# Mutating a nanobody against a CopG domain protein

The target was a ribbon-helix-helix protein CopG domain-containing protein, possibly just one domain of it, and the binder was a 118-residue nanobody.

Target sequence: MSTVLHRLSEEMGIEESELVSRGVRAYLRSELGKIEAQLYALCHKHGIKSIYELERAIEKGEVVESDVLDDLMRMDYLESEKTKLKNRLKDVK

Starting nanobody: QVQLVETGGGLVQAGGSLRLSCATSGFTSPIANSGWYRQAPGKERELVASILLSGRTMYADSVKGRFTISRDNAKNTISLEMNSLKPDDTAVYYCNITLVSNFSKQNWGQGTQVTVSS

Here is the predicted structure of the unmutated complex.
């Protein structure tokens, strides 16, 4: 593995540490994109832009919470994962 | 083998308080949703309160302002503070969790009886 990284570093003219950093960022951005696509699909299903609109609809009595609980759990989980990925992106040097 | 054990049920006079506790174990996945449900004789099991992964809470209209759900992730416990209890709150109360590893499976405790006398 380190031999491959060294070879790529020389071939591409990028320091090994920078190549690793760029690779990690690219991976995290790809994972973030998958999360955002899933959130978009769930939001589109419910005609909303974010989980907060669904919560407000429940509070107003426009939607019964038990009818949407599974999608609410999924949105809540995905929002948490999105935040984690965004924070990891900030930490990559 | 997810395990949920409820404690804290009992007999209490109307206007009184109880605190239910649910000890959870036997899993490594994050909890997507934690909740308390209840079932009175002759009625269907209903949601009482729940906490999502984010910490966001939801309450049945019949208990808003009187009941408070909380969790302690360090102790793997889920609690329900029940105040201003009414005879209509009489039921078996069940703890429930849904794990991120399997959103389609609800994991139930055995239940604890709460009886509110007039």
């Amino acid at each position: 593995m380190s031999t491959v990284l060294h070879r790529l570093s020389e071939e591409m003219g990028i320091e090994e540490s920078e190549l690793v950093s760029r690779g990690v960022r690219a991976y995290l951005r790809s994972e973030l994109g998958k999360i955002e696509a899933q959130l978009y699909a769930l939001c589109h299903k419910h005609g909303i832009k974010s989980i907060y609109e669904l919560e407000r609809a429940i509070e107003k009595g426009e939607v019964v919470e038990s009818d949407v609980l599974d999608d609410l759990m999924r949105m809540d989980y995905l929002e948490s994962e999105k935040t984690k990925l965004k924070n990891r992106l900030k930490d990559v040097k | 083998q997810v395990q949920l054990v409820e404690t804290g049920g009992g007999l209490v006079q109307a206007g009184g308080s109880l605190r239910l506790s649910c000890a959870t174990s036997g899993f490594t996945s994050p909890i997507a949703n934690s909740g308390w449900y209840r079932q009175a004789p002759g009625k269907e099991r209903e949601l009482v309160a729940s906490i999502l992964l984010s910490g966001r809470t939801m309450y049945a209209d019949s208990v808003k302002g009187r009941f408070t759900i909380s969790r302690d992730n360090a102790k793997n416990t889920i609690s329900l503070e029940m105040n201003s209890l009414k005879p209509d709150d009489t039921a078996v109360y069940y703890c429930n969790i849904t794990l991120v590893s399997n959103f389609s499976k609800q994991n139930w405790g055995q239940g604890t009886q709460v009886t509110v006398s007039s």

The site lay on target helices, where the nonpolar Leu72 and Met73 and the aromatic Tyr77 sat among charged residues, including Glu55, Glu65, Arg74 and Asp76. All three of the nanobody's binding loops, CDR1, CDR2 and CDR3, met Met73. Residues are numbered sequentially along each chain, not by an antibody scheme.

All structures and binding effects described here were computed, and none was measured. Each trial made one mutation in the best design so far, called the baseline.

## Trial 1: Leu52 to Asp

Mutating Leu52 to Asp in CDR2 made the design rank far worse. Leucine had rested against target Leu72, Met73 and Asp76, whereas the variant could not be placed reliably on the target. Aspartate probably both removed nonpolar contact and brought a negative charge too near Asp76.

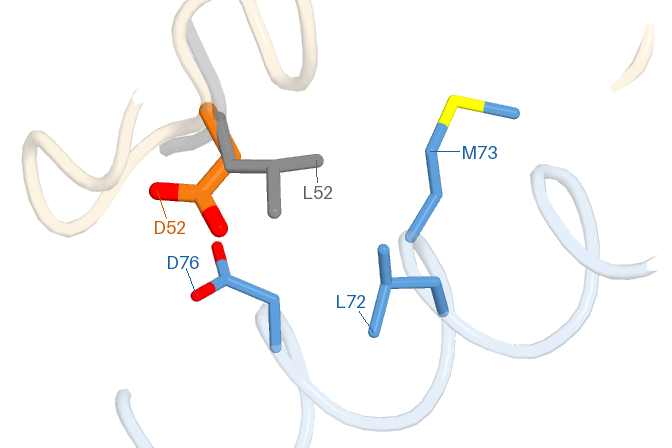
Leu52 to Asp, laid onto the earlier pose, with the old side chain gray, the new one orange, and target Leu72, Met73 and Asp76 blue. These views use one predicted model apiece and draw its polar contacts as dashes; the description keeps to bonds found in a majority of the models.

## Trial 2: Arg56 to Thr

Arg56 to Thr, in CDR2, was predicted to strengthen binding and became part of the baseline. Arginine had contacted target Tyr52 and formed a salt bridge with target Glu55, which threonine only grazed. Elsewhere, binder Ser50 gained a hydrogen bond to target Glu65. A salt bridge can cost as much in lost hydration and flexibility as it returns, and the shorter side chain may have let the loop settle more favorably.

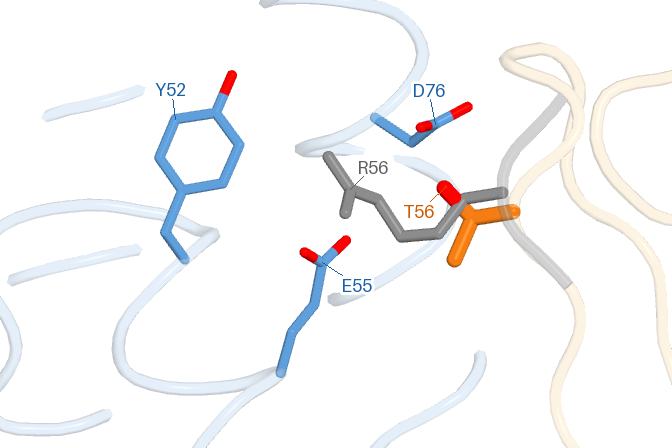
Arg56 to Thr, with target Tyr52, Glu55 and Asp76.

## Trial 3: Leu52 to Trp

With Leu52 mutated to Trp, computed binding went down sharply. Tryptophan kept leucine's partners and also reached target Leu69. However, binder Leu47 and Ser50 lost their contacts with target Glu65, and binder Met58 left target Ile58. The bulky double ring may have fitted only by displacing its neighbors.

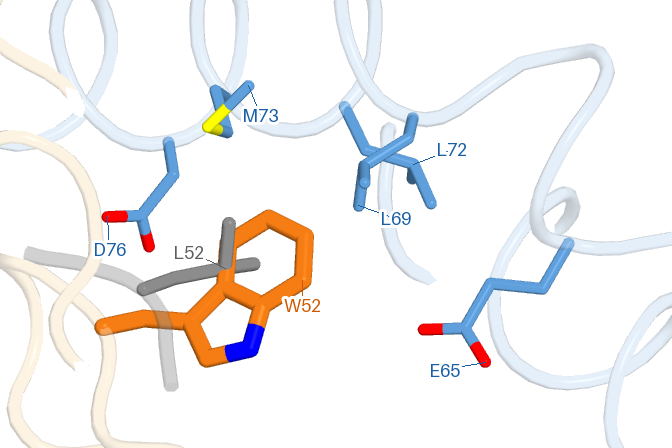
Leu52 to Trp, among target Glu65, Leu69, Leu72, Met73 and Asp76.

## Trial 4: Leu53 to Gly

The CDR2 mutation Leu53 to Gly ranked worse than the baseline. Both residues made a backbone hydrogen bond to target Asp76, so the contacts did not explain the decline. One possibility is that glycine loosened the loop, making its bound shape more costly to adopt.

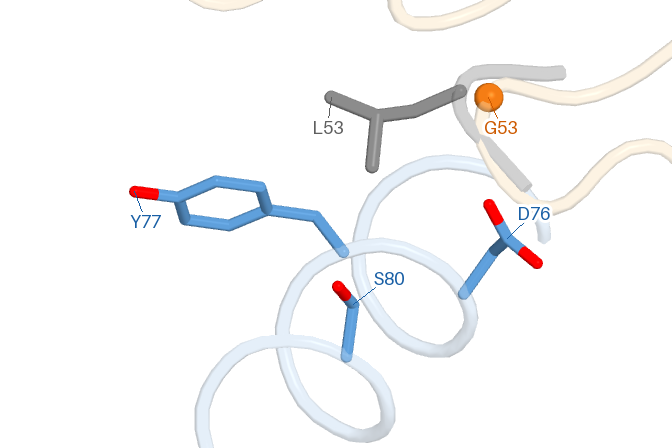
Leu53 to Gly, beside target Asp76, Tyr77 and Ser80.

## Trial 5: Leu53 to Val

Changing Leu53 to Val was predicted to weaken binding. The backbone bond to target Asp76 survived, but binder Leu47 and Ser50 parted from target Glu65, as did binder Met58 from target Ile58. Valine branches closer to the backbone than leucine and may have altered how CDR2 sat.

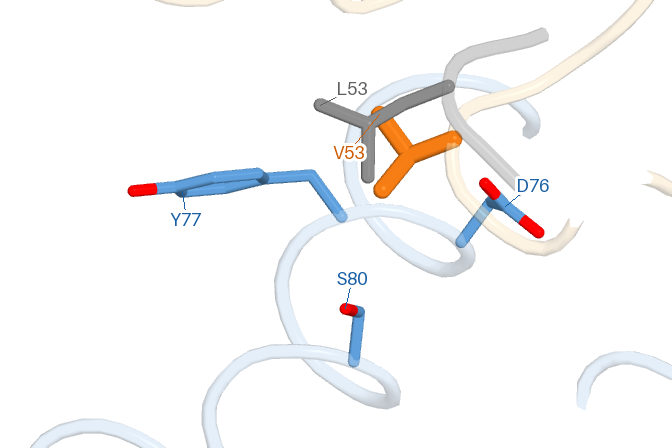
Leu53 to Val, with target Asp76, Tyr77 and Ser80.

## Trial 6: Leu53 to Arg

When Leu53 was mutated to Arg, computed binding went down. The backbone still bonded to target Asp76, but the new positive charge lay near target Lys84. Repulsion was a plausible cause, since even a site rich in acidic residues can have a basic edge.

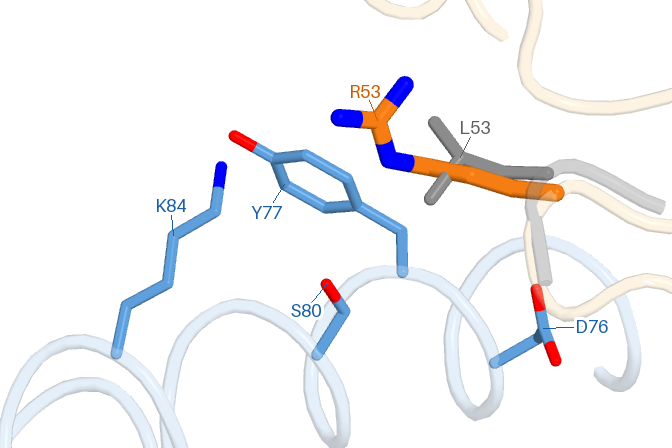
Leu53 to Arg, near target Asp76, Tyr77, Ser80 and Lys84.

## Trial 7: Thr98 to Pro

Thr98 to Pro, in CDR3, ranked far worse. Threonine had touched target Met73. Proline touched both Met73 and Tyr77, but with the nanobody in a different pose. Proline restricts the backbone and lacks an amide hydrogen, so it may have distorted the base of the loop.

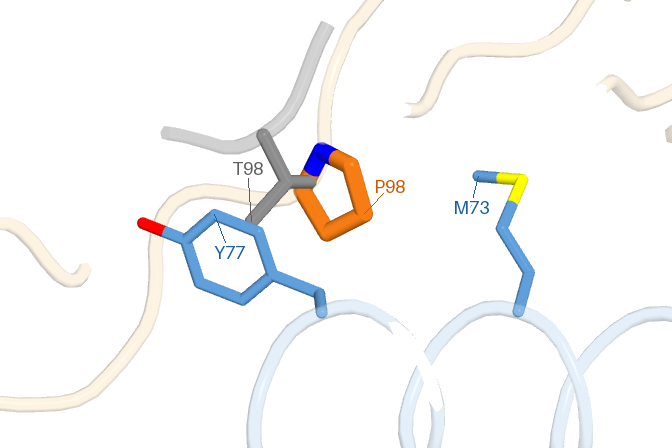
Thr98 to Pro, with the old binder laid onto the new pose beside target Met73 and Tyr77.

## Trial 8: Asn33 to Met

On mutation of Asn33 to Met in CDR1, computed binding went up, and the variant became the baseline. Asparagine had contacted target Met73, while methionine lay against Leu69 as well. A flexible, nonpolar side chain probably suited this hydrophobic patch better than a polar amide, which is costly to withdraw from water.

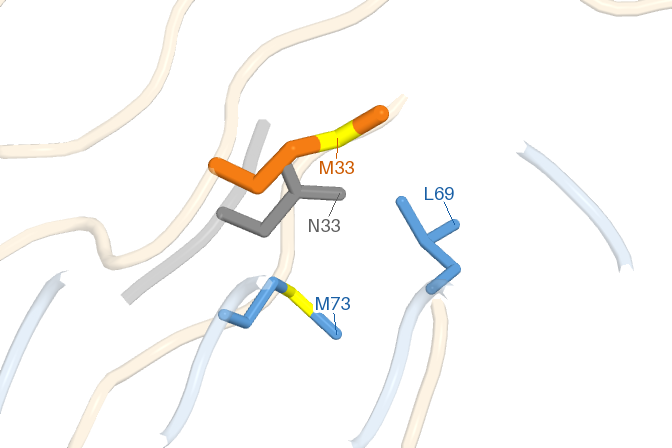
Asn33 to Met, with target Leu69 and Met73.

## Trial 9: Ser54 to Phe

Ser54 to Phe, in CDR2, was predicted to weaken binding greatly. Serine had hydrogen-bonded to target Asp76 through both its backbone and its side chain, and no dependable binding arrangement emerged for the variant. Phenylalanine has no hydroxyl to offer the carboxylate, and its ring may also have been too large for the space.

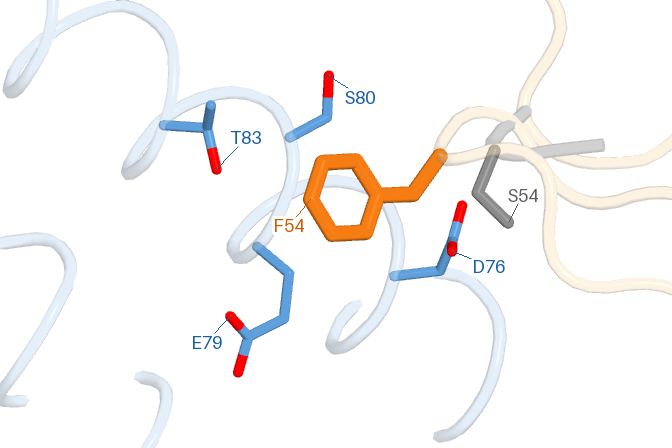
Ser54 to Phe, near target Asp76, Glu79, Ser80 and Thr83.

## Trial 10: Leu52 to Lys

Mutating Leu52 to Lys gave a design that ranked far worse. In this baseline, leucine contacted target Leu72 and Asp76. Lysine stayed against Asp76 and formed a salt bridge with target Glu55, but gave up Leu72. Binder Met58 also lost target Leu72, and binder Leu47 and Ser50 lost target Glu65. The new charge pair apparently could not repay these losses.

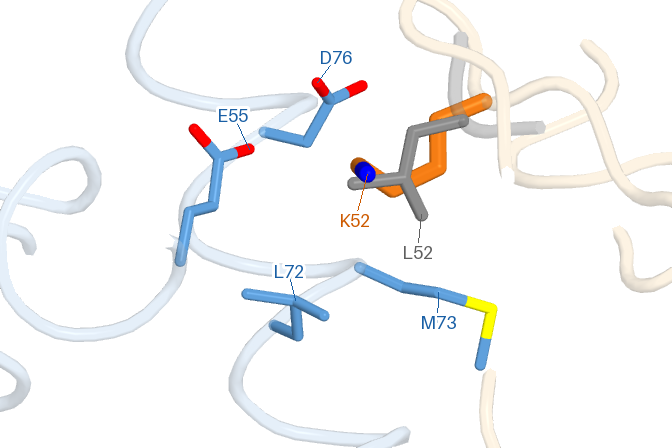
Leu52 to Lys, among target Glu55, Leu72, Met73 and Asp76.

## Trial 11: Leu53 to Thr

Leu53 to Thr sent computed binding down. Threonine retained the backbone bond to target Asp76 and added contact with Tyr77. Meanwhile, binder Leu47 and Ser50 separated from target Glu65, and binder Met58 from target Glu55. The resemblance to valine suggested that branching next to the backbone disturbed the loop.

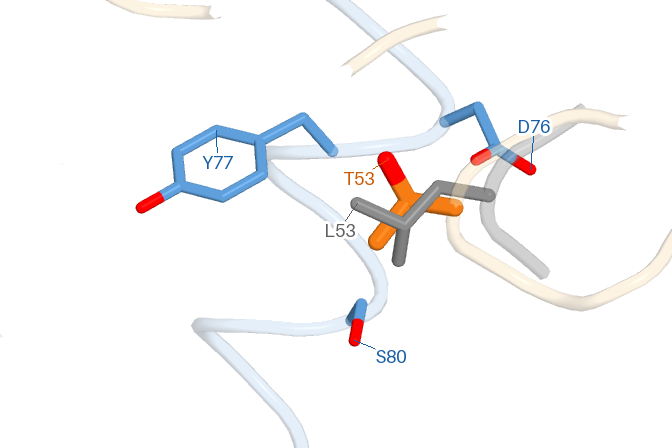
Leu53 to Thr, beside target Asp76, Tyr77 and Ser80.

## Trial 12: Phe103 to Leu

The CDR3 mutation Phe103 to Leu ranked far worse. The phenyl ring had spanned target Met73, Arg74 and Tyr77, of which leucine reached only Met73. Binder Met58 shifted from target Glu65 to Glu59. Hydrogen bonds from binder Ser50 to Glu65 and from binder Lys64 to the Glu59 backbone also disappeared. Hydrophobicity alone seemed insufficient without the broad, flat ring.

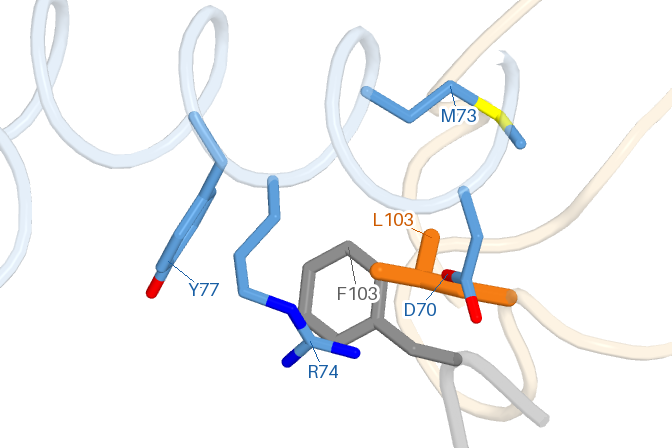
Phe103 to Leu, with target Asp70, Met73, Arg74 and Tyr77.

## Trial 13: Phe103 to Ile

Phe103 to Ile was predicted to weaken binding severely. Isoleucine likewise kept only target Met73, and binder Val100 lost target Tyr77. Around target Glu59, binder Met58 moved in from target Glu65, binder Tyr59 gained a backbone hydrogen bond as Lys64 lost its bond, and binder Asp61 brought a like charge close. Poor coverage by an aliphatic side chain again appeared to unsettle distant contacts.

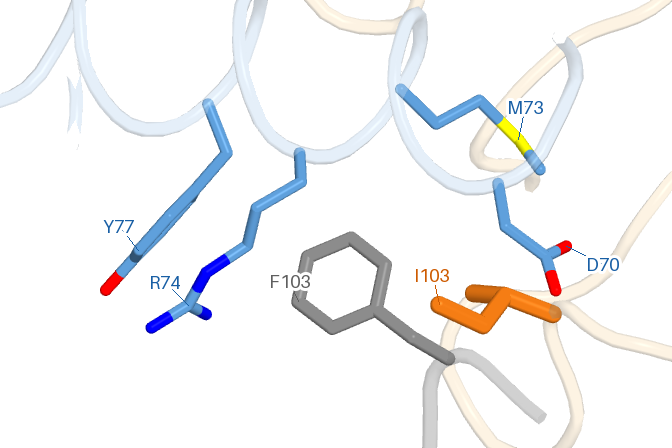
Phe103 to Ile, near target Asp70, Met73, Arg74 and Tyr77.

## Trial 14: Phe103 to Tyr

With Phe103 mutated to Tyr, the design ranked worse, though by less than in the preceding two trials. Tyrosine also held only target Met73. Binder Met33 and Tyr37 gained contacts with target Glu65, which binder Met58 left for target Glu59, while binder Val100 and Lys64 lost their contacts with target Tyr77 and Glu59, respectively. The ring may have limited the damage, although its hydroxyl apparently prevented it from sitting as phenylalanine had.

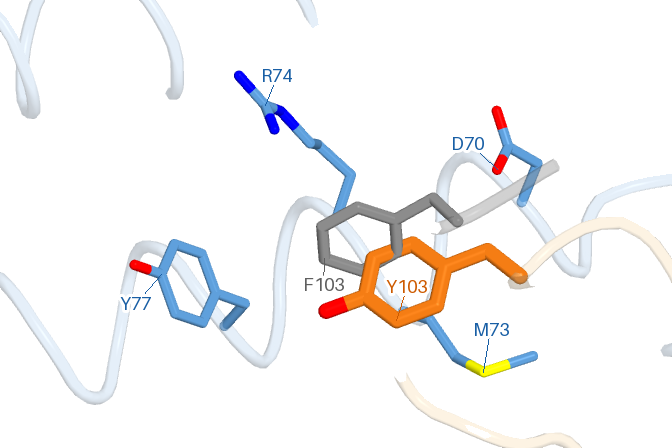
Phe103 to Tyr, beside target Asp70, Met73, Arg74 and Tyr77.

## Trial 15: Ala32 to Asp

Changing Ala32 to Asp in CDR1 drove computed binding steeply down. Both residues touched target Met73. Binder Met33 and Tyr37 gained target Glu65, but binder Met58 traded target Glu65 and Leu72 for Glu59, and binder Lys64 lost its hydrogen bond. Placing a carboxylate against nonpolar Met73 probably carried a large dehydration penalty.

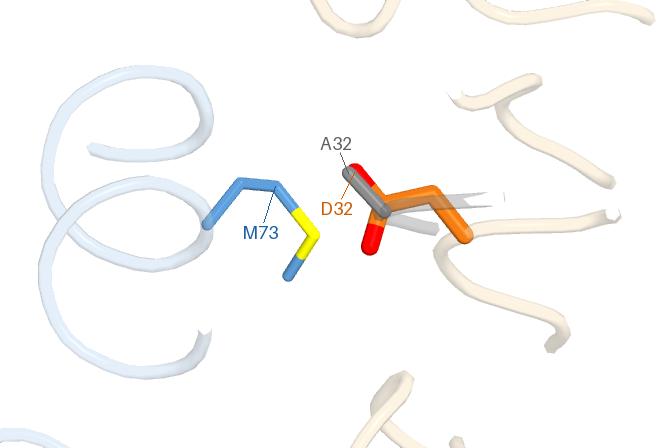
Ala32 to Asp, with target Met73.

## Trial 16: Leu52 to Tyr

Leu52 to Tyr was predicted to strengthen binding and was carried forward. Tyrosine kept leucine's contacts with target Leu72 and Asp76, added Leu69 and Met73, and hydrogen-bonded to Glu65. It seemed to cover the nonpolar patch without the charge of aspartate or lysine or the bulk of tryptophan, while its hydroxyl found a partner at the acidic rim.

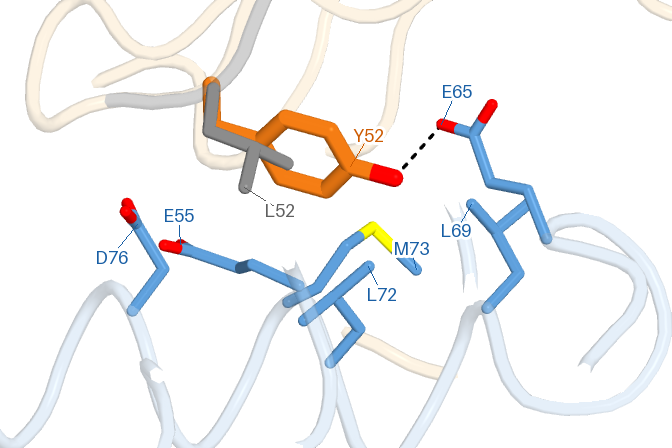
Leu52 to Tyr, among target Glu55, Glu65, Leu69, Leu72, Met73 and Asp76.

## The final design

The best design combined Arg56 to Thr, Asn33 to Met and Leu52 to Tyr. It ranked far better than the starting nanobody, and its interface was predicted with confidence.

Final sequence: QVQLVETGGGLVQAGGSLRLSCATSGFTSPIAMSGWYRQAPGKERELVASIYLSGTTMYADSVKGRFTISRDNAKNTISLEMNSLKPDDTAVYYCNITLVSNFSKQNWGQGTQVTVSS

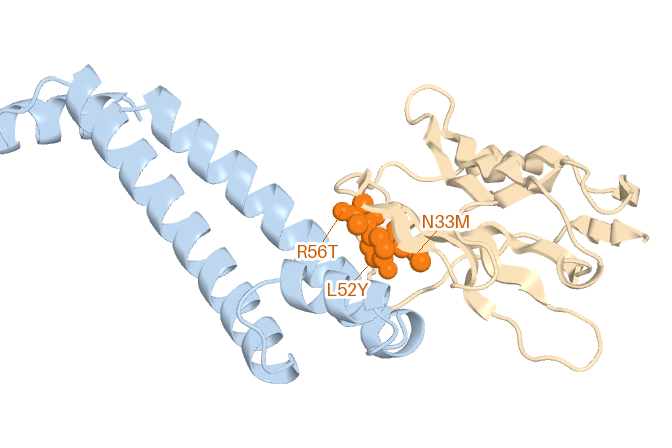
The final complex, with the target pale blue, the binder pale orange and the side chains that differ from the start as orange spheres.

## What the target wants from a binder

The predictions favored uncharged side chains covering target Leu69, Leu72, Met73 and Tyr77. Of the residues tried, the best were methionine at binder position 33, tyrosine at 52 and phenylalanine at 103, supported by Thr98 and Val100.

Around this core, the favored design used hydrogen bonds to engage the target's acids: binder Ser54 and the Leu53 backbone held Asp76, while binder Ser50 and Tyr52 held Glu65. Binder Met58 and the framework residues Leu47 and Lys64 extended the interface. Leucine was preferred at 53, and the short threonine over arginine at 56.

The predictions argued against aspartate at binder position 32, charge or tryptophan at 52, a bulky ring at 54, proline at 98 and aliphatic replacements at 103. They also gave little reason to pursue a salt bridge or an extra local contact at the expense of the surrounding interface.